The target was a carbonic anhydrase from the Microgenomates group.

Target sequence: MSSSSDTFFTSVGCIDGRVQKPIADFGWKKFGAKYPDTITEAGLVGLFSKDHPDKYLIDSLANKIKISLEKHKSKNIVVSGHEDCAGNPVSEEIHKKDIRKTSDLMSLIFPKVSVFPVYIKKINGEWIVEEL

Starting nanobody (each chain numbered sequentially): QVQLQESGGGLVQAGGSLRLSCTTSGFTSDYYRLSWFRQAPGEEREFVGAIFVGIGYIDYADSVKGRFTISRDNAKNTFYLQMNSLKTEDTAVYYCAAREIVDLARLIVEKYWGQGTQVTVSS

In silico complex, binder last:
């Protein structure tokens, strides 16, 4: 169980290892949150674009987020998608739409937390976080 | 058609307790939020607390946290608000409300309201 000195945010996004440190750095800079509770699925934000989203997977993700909010007292959820994502291989425009829809769903389920949609792309060799 | 019916309102002395009920039916999806709102005369409708059904995530307005408890009886399709340590400022009409995600892929949400039940807290 976390102490009052531990600070967390909730990270919801792709499994891709290239973007995990950029997301953690974003949460540290923006929230002062030392630890990302990292919740992933391959091409996560694309799950909700399908005509028949996998309910079991959605419920599993939501339960993990609930733990982060309730046990770790996270007040901020970062929802991310990224360029060159094998699990959601769509244009940047469509990916940003997927991220916003996923963020809207999180806000419906967890309305008292702040939800931050971000897109992550490679600029000059670095993976850069863009707030949407 | 979604139906929401509140009951359990009444007159209670400050410091007392009261339990409100909302009987629900007609939901077509597994993803819906059941909420209590209240409205005092001349005031805007105020959020009290809610549960997201299926996931079990519960949240409360700061003004009632620690005094009010939300629960649900799945077998009876009934959503409860247990109100303890009541204050005169809790006097209001209490409404059961729902937001149902009727199409998850398109994130289409439908909203429903009950008729309200009066709670009066006397000093």
């Amino acid at each position: 169980m976390s102490s009052s000195s531990d600070t967390f945010f909730t990270s919801v996004g792709c499994i891709d290892g290239r973007v995990q440190k950029p997301i953690a750095d974003f949460g540290w800079k923006k929230f002062g949150a030392k630890y990302p509770d990292t919740i992933t699925e391959a091409g996560l934000v694309g799950l909700f674009s399908k005509d028949h989203p996998d309910k079991y997977l959605i419920d599993s993700l939501a339960n993990k987020i609930k733990i982060s909010l309730e046990k770790h007292k996270s007040k901020n959820i970062v929802v991310s998608g990224h360029e060159d994502c094998a699990g959601n291989p769509v244009s940047e425009e469509i990916h940003k739409k997927d991220i916003r829809k996923t963020s809207d769903l999180m806000s419906l389920i967890f309305p008292k937390v702040s939800v931050f949609p971000v897109y992550i792309k490679k600029i000059n060799g670095e993976w850069i976080v863009e707030e949407l | 058609q979604v139906q929401l019916q509140e009951s359990g309102g009444g007159l209670v002395q400050a410091g007392g307790s009261l339990r409100l009920s909302c009987t629900t039916s007609g939901f077509t999806s597994d993803y819906y939020r059941l909420s209590w709102f209240r409205q005092a005369p001349g005031e805007e409708r105020e959020f009290v607390g809610a549960i997201f059904v299926g996931i079990g995530y519960i949240d409360y307005a700061d003004s009632v946290k620690g005094r009010f408890t939300i629960s649900r009886d799945n077998a009876k399709n009934t959503f409860y608000l247990q109100m303890n340590s009541l204050k005169t400022e809790d006097t209001a009409v209490y409404y059961c409300a729902a937001r149902e995600i009727v199409d998850l892929a398109r994130l289409i949400v439908e909203k429903y309201w009950g008729q309200g039940t009066q709670v009066t807290v006397s000093s």

All structures and outcomes here come from computation, and no affinity was measured.

## Trial 1

R33S/I55F changed two loops of the starting binder, the first baseline. In CDR1, R33 lay against target P111; in CDR2, I55 touched target A62 and I109 and hydrogen-bonded through its backbone to K66. Predicted binding was greatly reduced. The variant could not be placed reliably, so contacts did not explain the loss.

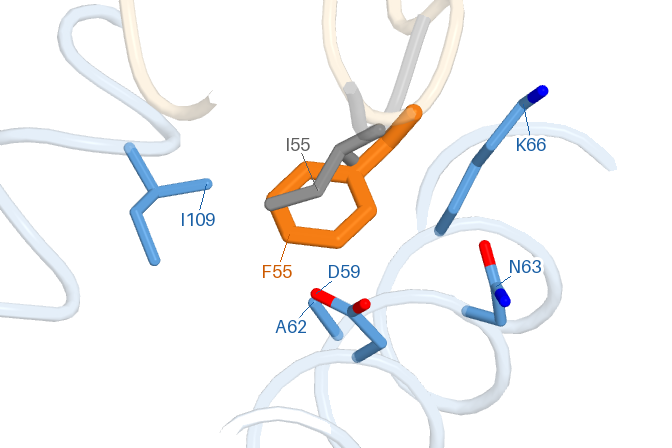
I55F near target A62, K66 and I109, with the old side chain gray, the new one orange and target residues blue. Each close-up shows one of several predicted models, with close polar atoms joined by dashes; the text goes by what most predictions agree on, which may be fewer bonds.

## Trial 2

Y32V/I55L paired a leucine at that same CDR2 position with replacement of a CDR1 tyrosine lacking steady target contact. It was predicted to improve binding and became the baseline. L55 kept the backbone bond and touched target A62, N63, K66 and F110, while binder R99 gained a hydrogen bond to the target L108 backbone. Leucine may have fitted better, or V32, still without lasting contact, may have helped indirectly.

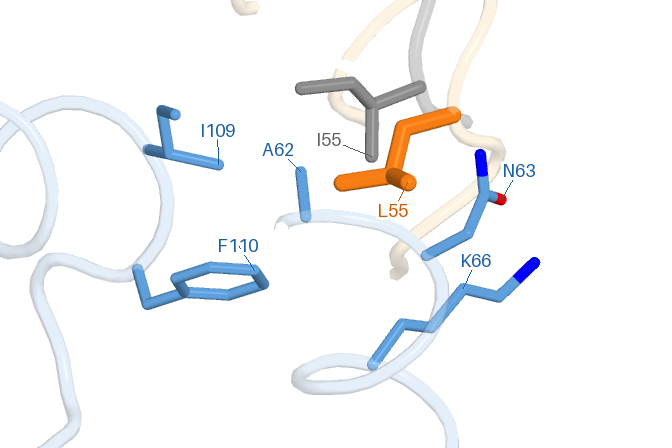
I55L beside target A62, N63, K66 and F110.

## Trial 3

Y31K/I101L altered CDR1 and CDR3. Y31 had rested on target K55 and I58 and hydrogen-bonded to target D59, while I101 touched target L108. The variant came out far behind in the prediction, with no dependable binding geometry. Lysine lacks tyrosine's ring and may have been repelled by target K55.

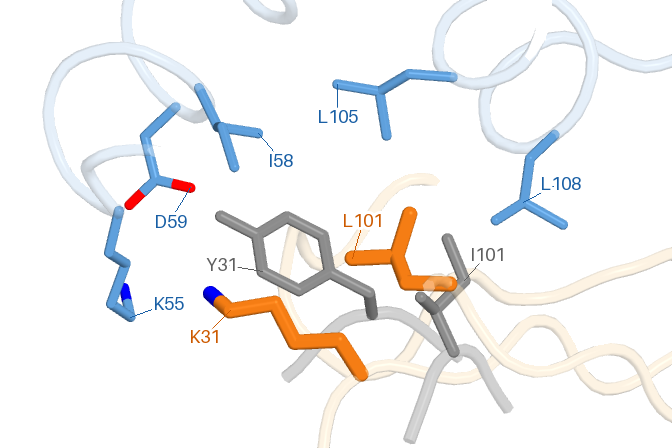
Y31K/I101L with target K55, I58, D59 and L108.

## Trial 4

I58E/I101Q replaced two binder isoleucines: I58 in CDR2, which grazed target E70, and I101, which met target L108. The pair was predicted to impair binding severely, and its placement was uncertain. Glutamate may have repelled target E70, and polar glutamine was plausibly a poor partner for a leucine.

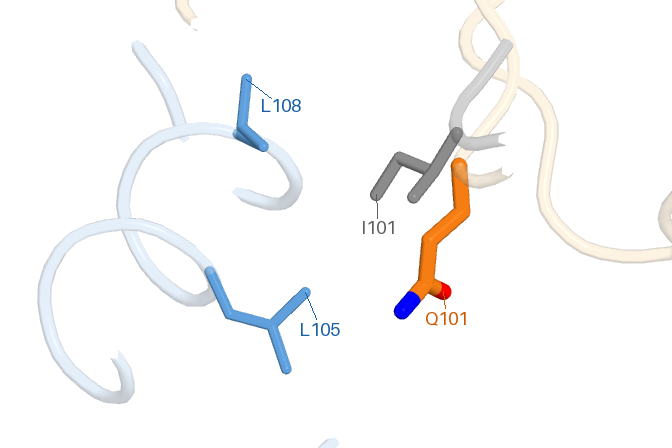
I101Q overlaid on the baseline pose, near target L105 and L108.

## Trial 5

Y31L/V102I changed the tyrosine contacting target K55, I58 and D59, along with a CDR3 valine that had no regular partner. Predicted binding was sharply reduced. No reliable complex emerged, but the loss of tyrosine's flat ring and hydrogen-bonding hydroxyl was a possible cause.

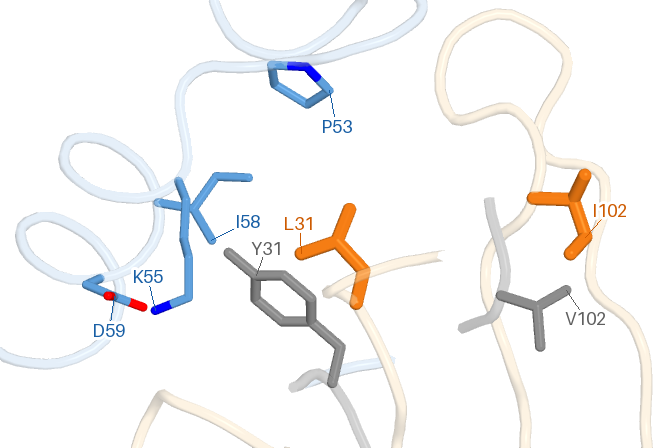
Y31L/V102I with target P53, K55, I58 and D59.

## Trial 6

In F52R/L107F, the original CDR2 phenylalanine touched target I109, and the CDR3 leucine lay against target K101, D104 and L105. The substitutions were predicted to weaken binding greatly, leaving the binder's position unresolved. A charge beside nonpolar target I109, or a rigid ring against the helix, could have been responsible.

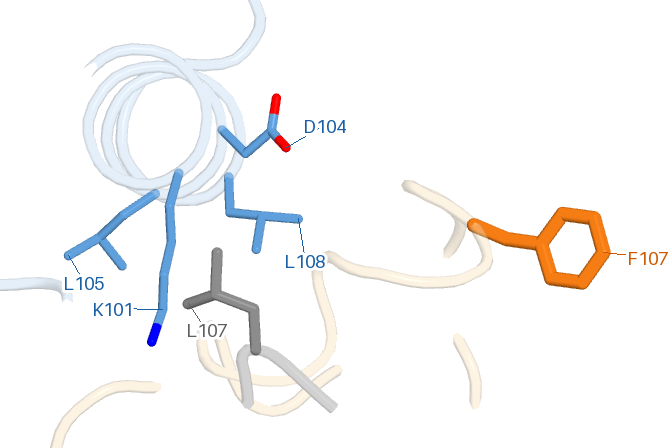
L107F overlaid on the baseline pose, with target K101, D104, L105 and L108.

## Trial 7

F52Y/A105W added a hydroxyl to the ring beside target I109 and enlarged a CDR3 alanine. That alanine had touched target D51 and P53, its backbone bonding to target K101. The variant fell far behind in the prediction and had no trustworthy orientation. Tryptophan may have been too bulky, although the hydroxyl's effect was not isolated.

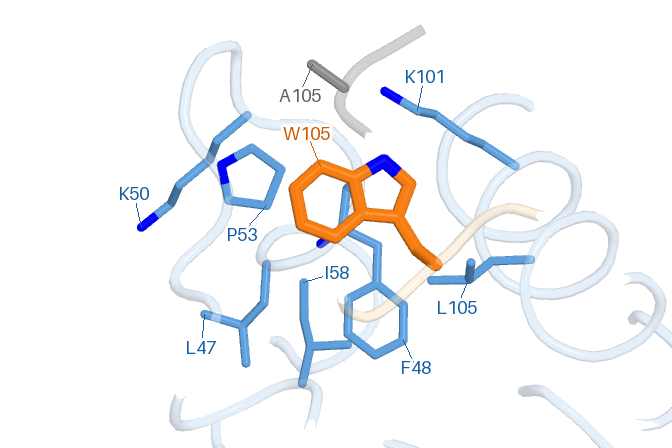
A105W overlaid on the baseline pose, near target K50, P53 and K101.

## Trial 8

Y57E/L104A replaced a CDR2 tyrosine spanning target K66, L69, E70 and F110, and a CDR3 leucine touching target P53 and I58. Predicted binding was much reduced, with no clear arrangement of the partners. Both substitutions removed nonpolar surface, and glutamate may also have been unwelcome beside target E70.

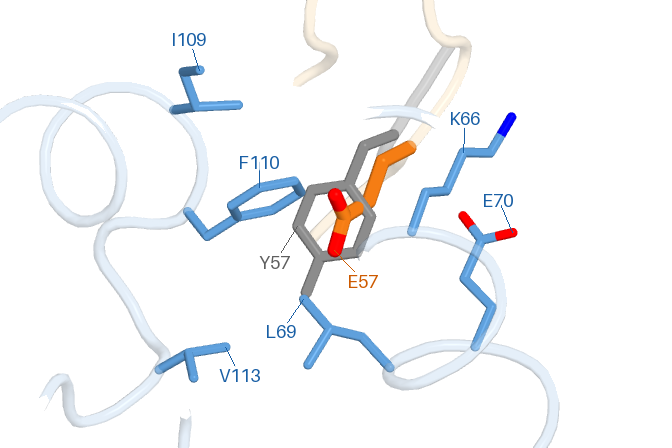
Y57E overlaid on the baseline pose, among target K66, L69, E70 and F110.

## Trial 9

R33N/L104V/L107I changed the arginine on target P111 and the leucines facing target P53 and I58 and the K101 helix. It was predicted to impair binding greatly. V104 touched target P53 and L105, but N33 and I107 made only glancing contact. Binder Y31 and R99 lost their hydrogen bonds, suggesting that shorter or differently branched side chains had loosened the wider interface.

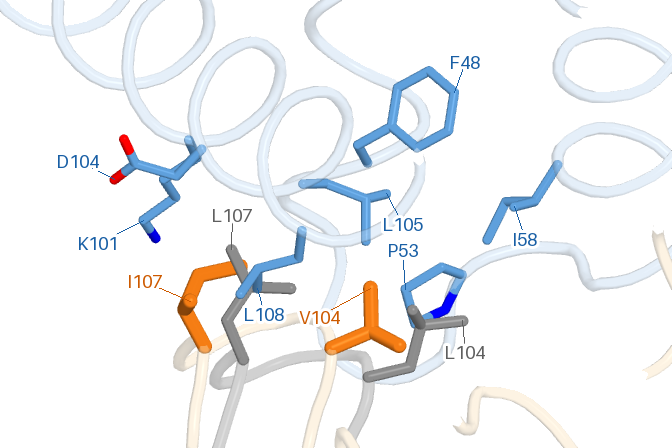
L104V/L107I with target P53, I58, K101, D104 and L105.

## Trial 10

Y31L/R99I replaced the tyrosine bonded to target D59 and the CDR3 arginine bonded to the target L108 backbone. The variant came out behind in the prediction. Neither new residue held a steady contact, and binder V109 lost touch with target L108. The likely difficulty was that hydrocarbon side chains could not supply those hydrogen bonds.

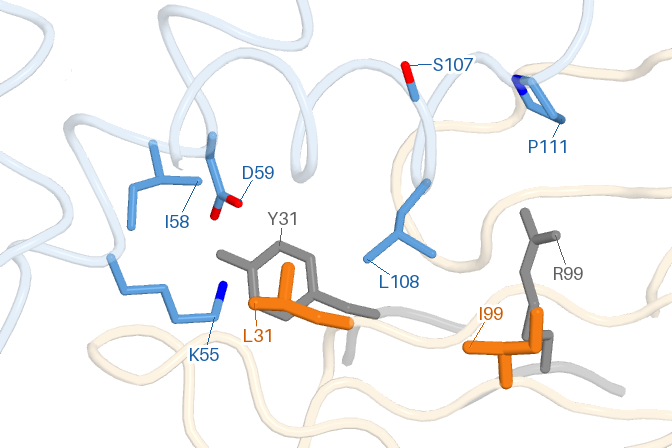
Y31L/R99I with target K55, D59 and L108.

## Trial 11

Y31T/R106W/L107M altered the tyrosine on target K55, I58 and D59, a CDR3 arginine brushing target K101, and the leucine on target K101, D104 and L105. It was predicted to weaken binding severely. Without a credible pose the cause remained open, though removal of Y31 was again a candidate.

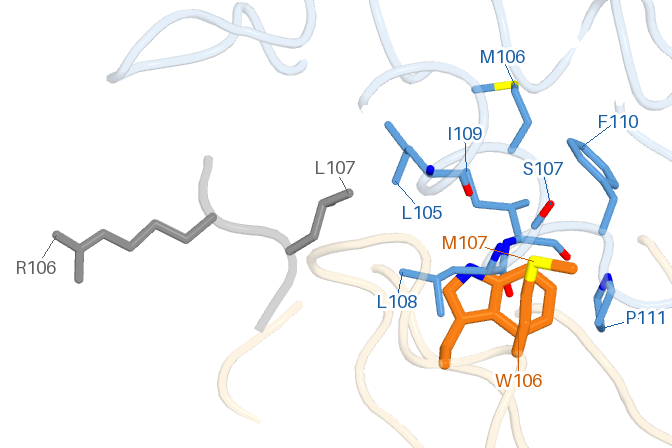
R106W/L107M overlaid on the baseline pose, with target L105 through P111.

## Trial 12

G54S/G56N/E110K replaced two CDR2 glycines and a CDR3 glutamate. Only G56 had even a light contact, with target K66. Predicted binding was improved, and this variant became the baseline. The N56 backbone hydrogen-bonded to target K66, while binder L55 stopped packing against that lysine; binder S54 and K110 had no steady partners. Replacing flexible glycines may have steadied CDR2, although the charge reversal could also have contributed.

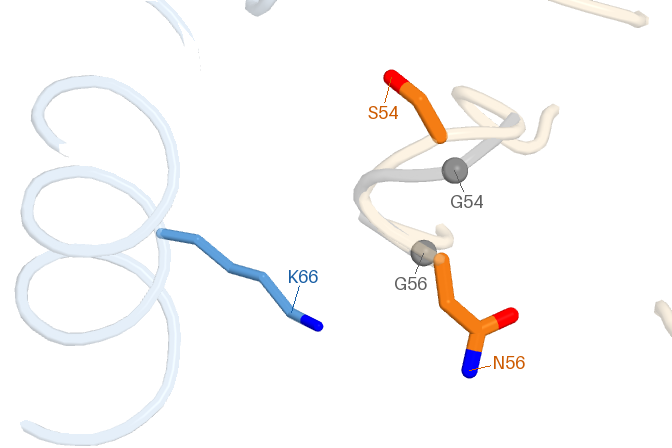
G54S/G56N near target K66.

## Trial 13

S29N/L55I changed a CDR1 serine without lasting target contact and the leucine touching target A62, N63 and F110. It came out ahead in the prediction and became the baseline. I55 kept those neighbors and its backbone bond to target K66, and also reached target D59. Binder Y31 gained a bond to the target K55 backbone and binder L107 reached target L108, though binder A105 left target P53.

N29 made no steady contact. Since the opposite exchange at position 55 had also accompanied a gain, neither leucine nor isoleucine could be credited alone.

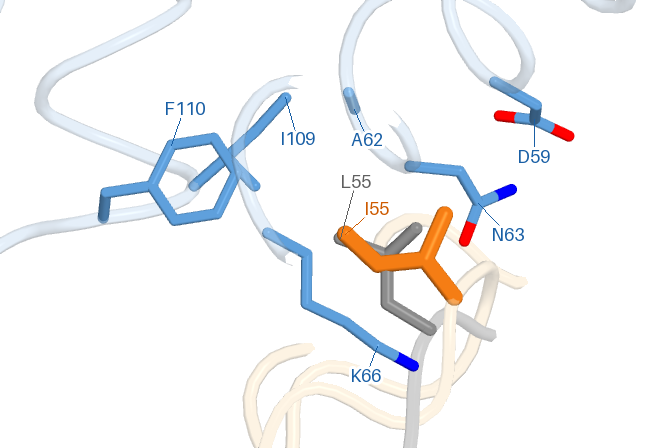
L55I among target D59, A62, N63, K66 and F110.

## Trial 14

I101M/A105Y altered the CDR3 residues resting on target L108 and D51, respectively. It was predicted to impair binding. M101 extended to target L105 and I109, and binder Y105 to target S49 and K50. However, binder R99 no longer packed against target L108, nor L104 against target I58. The longer side chains may have gained their contacts by displacing neighbors.

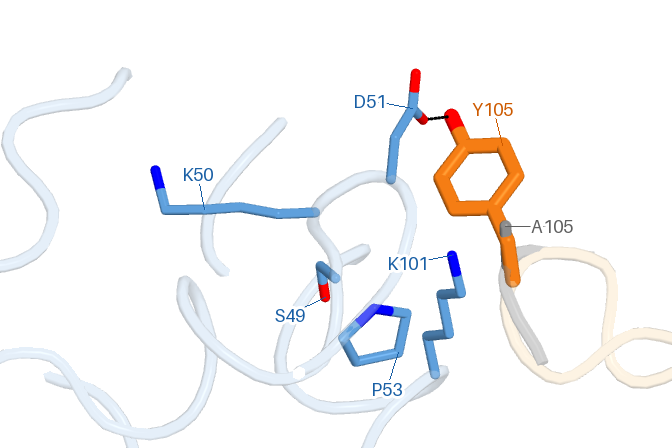
A105Y with target S49, K50, D51 and K101.

## Trial 15

L104W/V109W enlarged the CDR3 leucine on target P53 and I58 and the valine on target L108. Predicted binding was greatly reduced. W104 added target L105, but W109 held no steady contact. The bonds from binder Y31 and R99 to the target backbone disappeared, and binder Y57 left target L69, perhaps because the large rings shifted the nanobody.

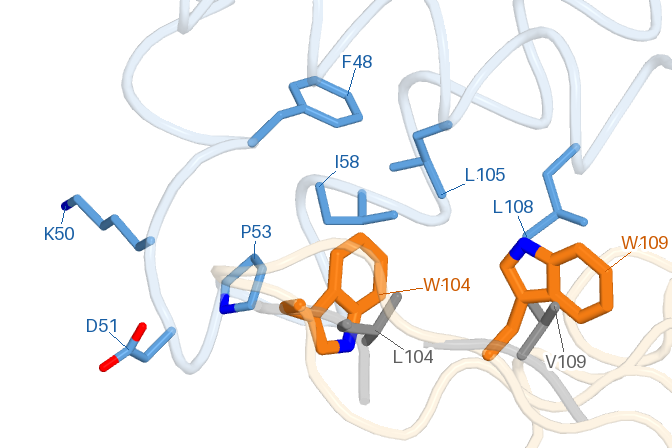
L104W/V109W with target P53, I58, L105 and L108.

## Trial 16

D59E/I101V lengthened the binder's CDR2 aspartate, which skimmed target K112, and shortened the isoleucine on target L108. It was predicted to weaken binding. E59 lay against target P111 and K112, V101 still met target L108, and binder F52 and A105 gained contacts. These gains apparently did not offset the loss of the bonds from binder Y31 and R99 to the target backbone.

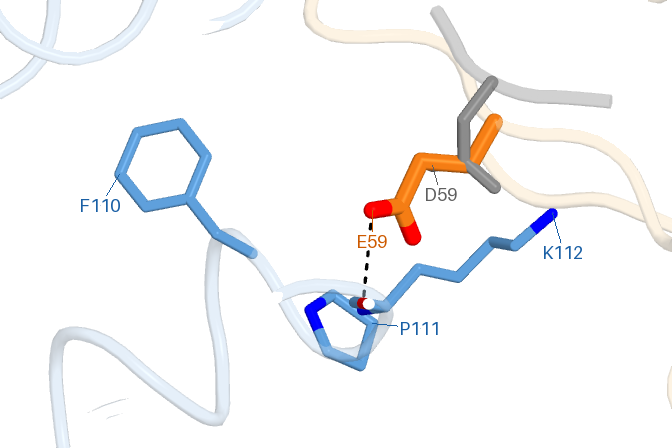
Binder D59E beside target F110, P111 and K112.

## Trial 17

R33I/I101W replaced the residues touching target P111 and L108, respectively. The variant finished far behind in the prediction. W101 touched target L105 and L108, whereas I33 only grazed the target. Binder S54 gained a hydrogen bond to target D59, and binder D59 a salt bridge to target K112. Yet binder I55 and Y57 lost some packing and R99 lost its hydrogen bond, suggesting a less favorable seating overall.

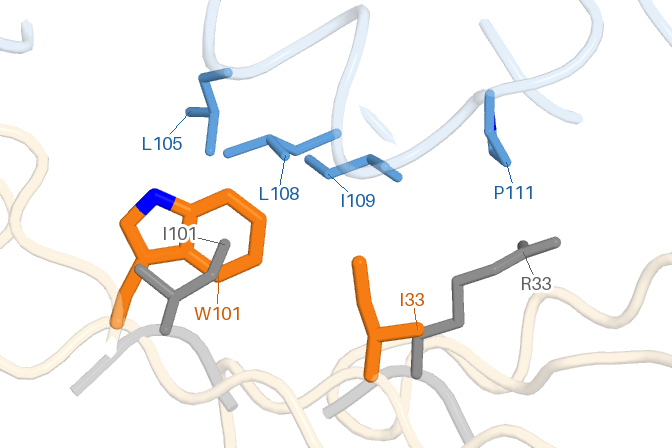
R33I/I101W with target L105, L108, I109 and P111.

## Trial 18

R33G/F52Y/I55P changed the arginine on target P111, the phenylalanine on target I109, and the isoleucine whose backbone bonded to target K66. It was predicted to impair binding severely, and no convincing complex was obtained. Glycine loosens a backbone, while proline restricts it and removes its amide hydrogen, so either could have distorted a loop.

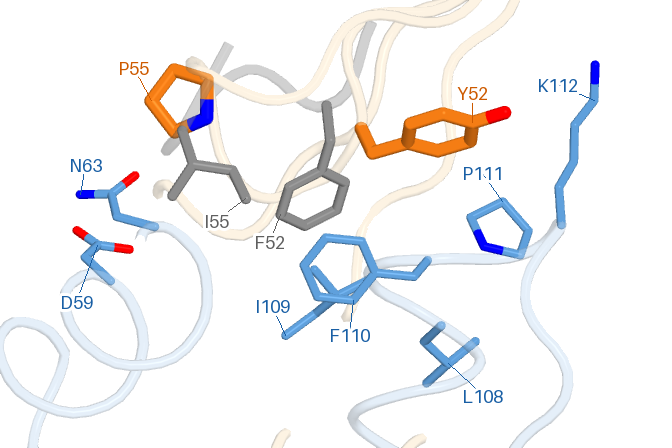
F52Y/I55P near target D59, N63, I109 and F110.

## The final design

The variant from trial 13 was the best overall and came out far ahead of the start in the prediction. It carried S29N/Y32V/G54S/G56N/E110K, with position 55 back at isoleucine, and its interface was modelled with confidence.

Final sequence: QVQLQESGGGLVQAGGSLRLSCTTSGFTNDYVRLSWFRQAPGEEREFVGAIFVSINYIDYADSVKGRFTISRDNAKNTFYLQMNSLKTEDTAVYYCAAREIVDLARLIVKKYWGQGTQVTVSS

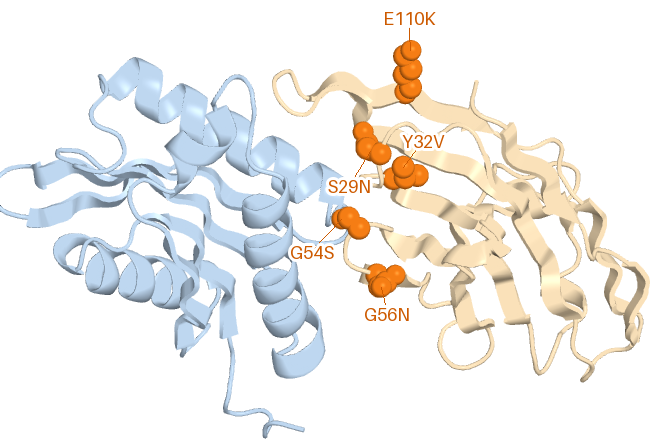
The final complex, with the target pale blue, the binder pale orange and side chains differing from the start as orange spheres.

The predictions favored aromatic residues in CDR1 and CDR2: Y31 to pack and hydrogen-bond at target K55, I58 and D59, F52 against target I109, and Y57 across target K66, L69, E70 and F110. Binder position 55 suited isoleucine or leucine, with its backbone bonded to target K66. Arginine was favored at position 33, against target P111, and at 99, reaching the target L108 backbone.

In CDR3, the predictions favored modest nonpolar side chains: binder I101, L107 and V109 around target L108, binder L104 on target P53 and I58, and a small A105 beside target D51.

Variants that put bulky rings at those CDR3 positions, introduced charge at packing sites or shortened contacting side chains fared worse, even when they gained contacts. The retained substitutions all lay at positions that began with little or no target contact. Because every trial combined substitutions, these individual preferences remained inferences, but together the predictions favored preserving the central packing and hydrogen bonds while varying the loop residues around them.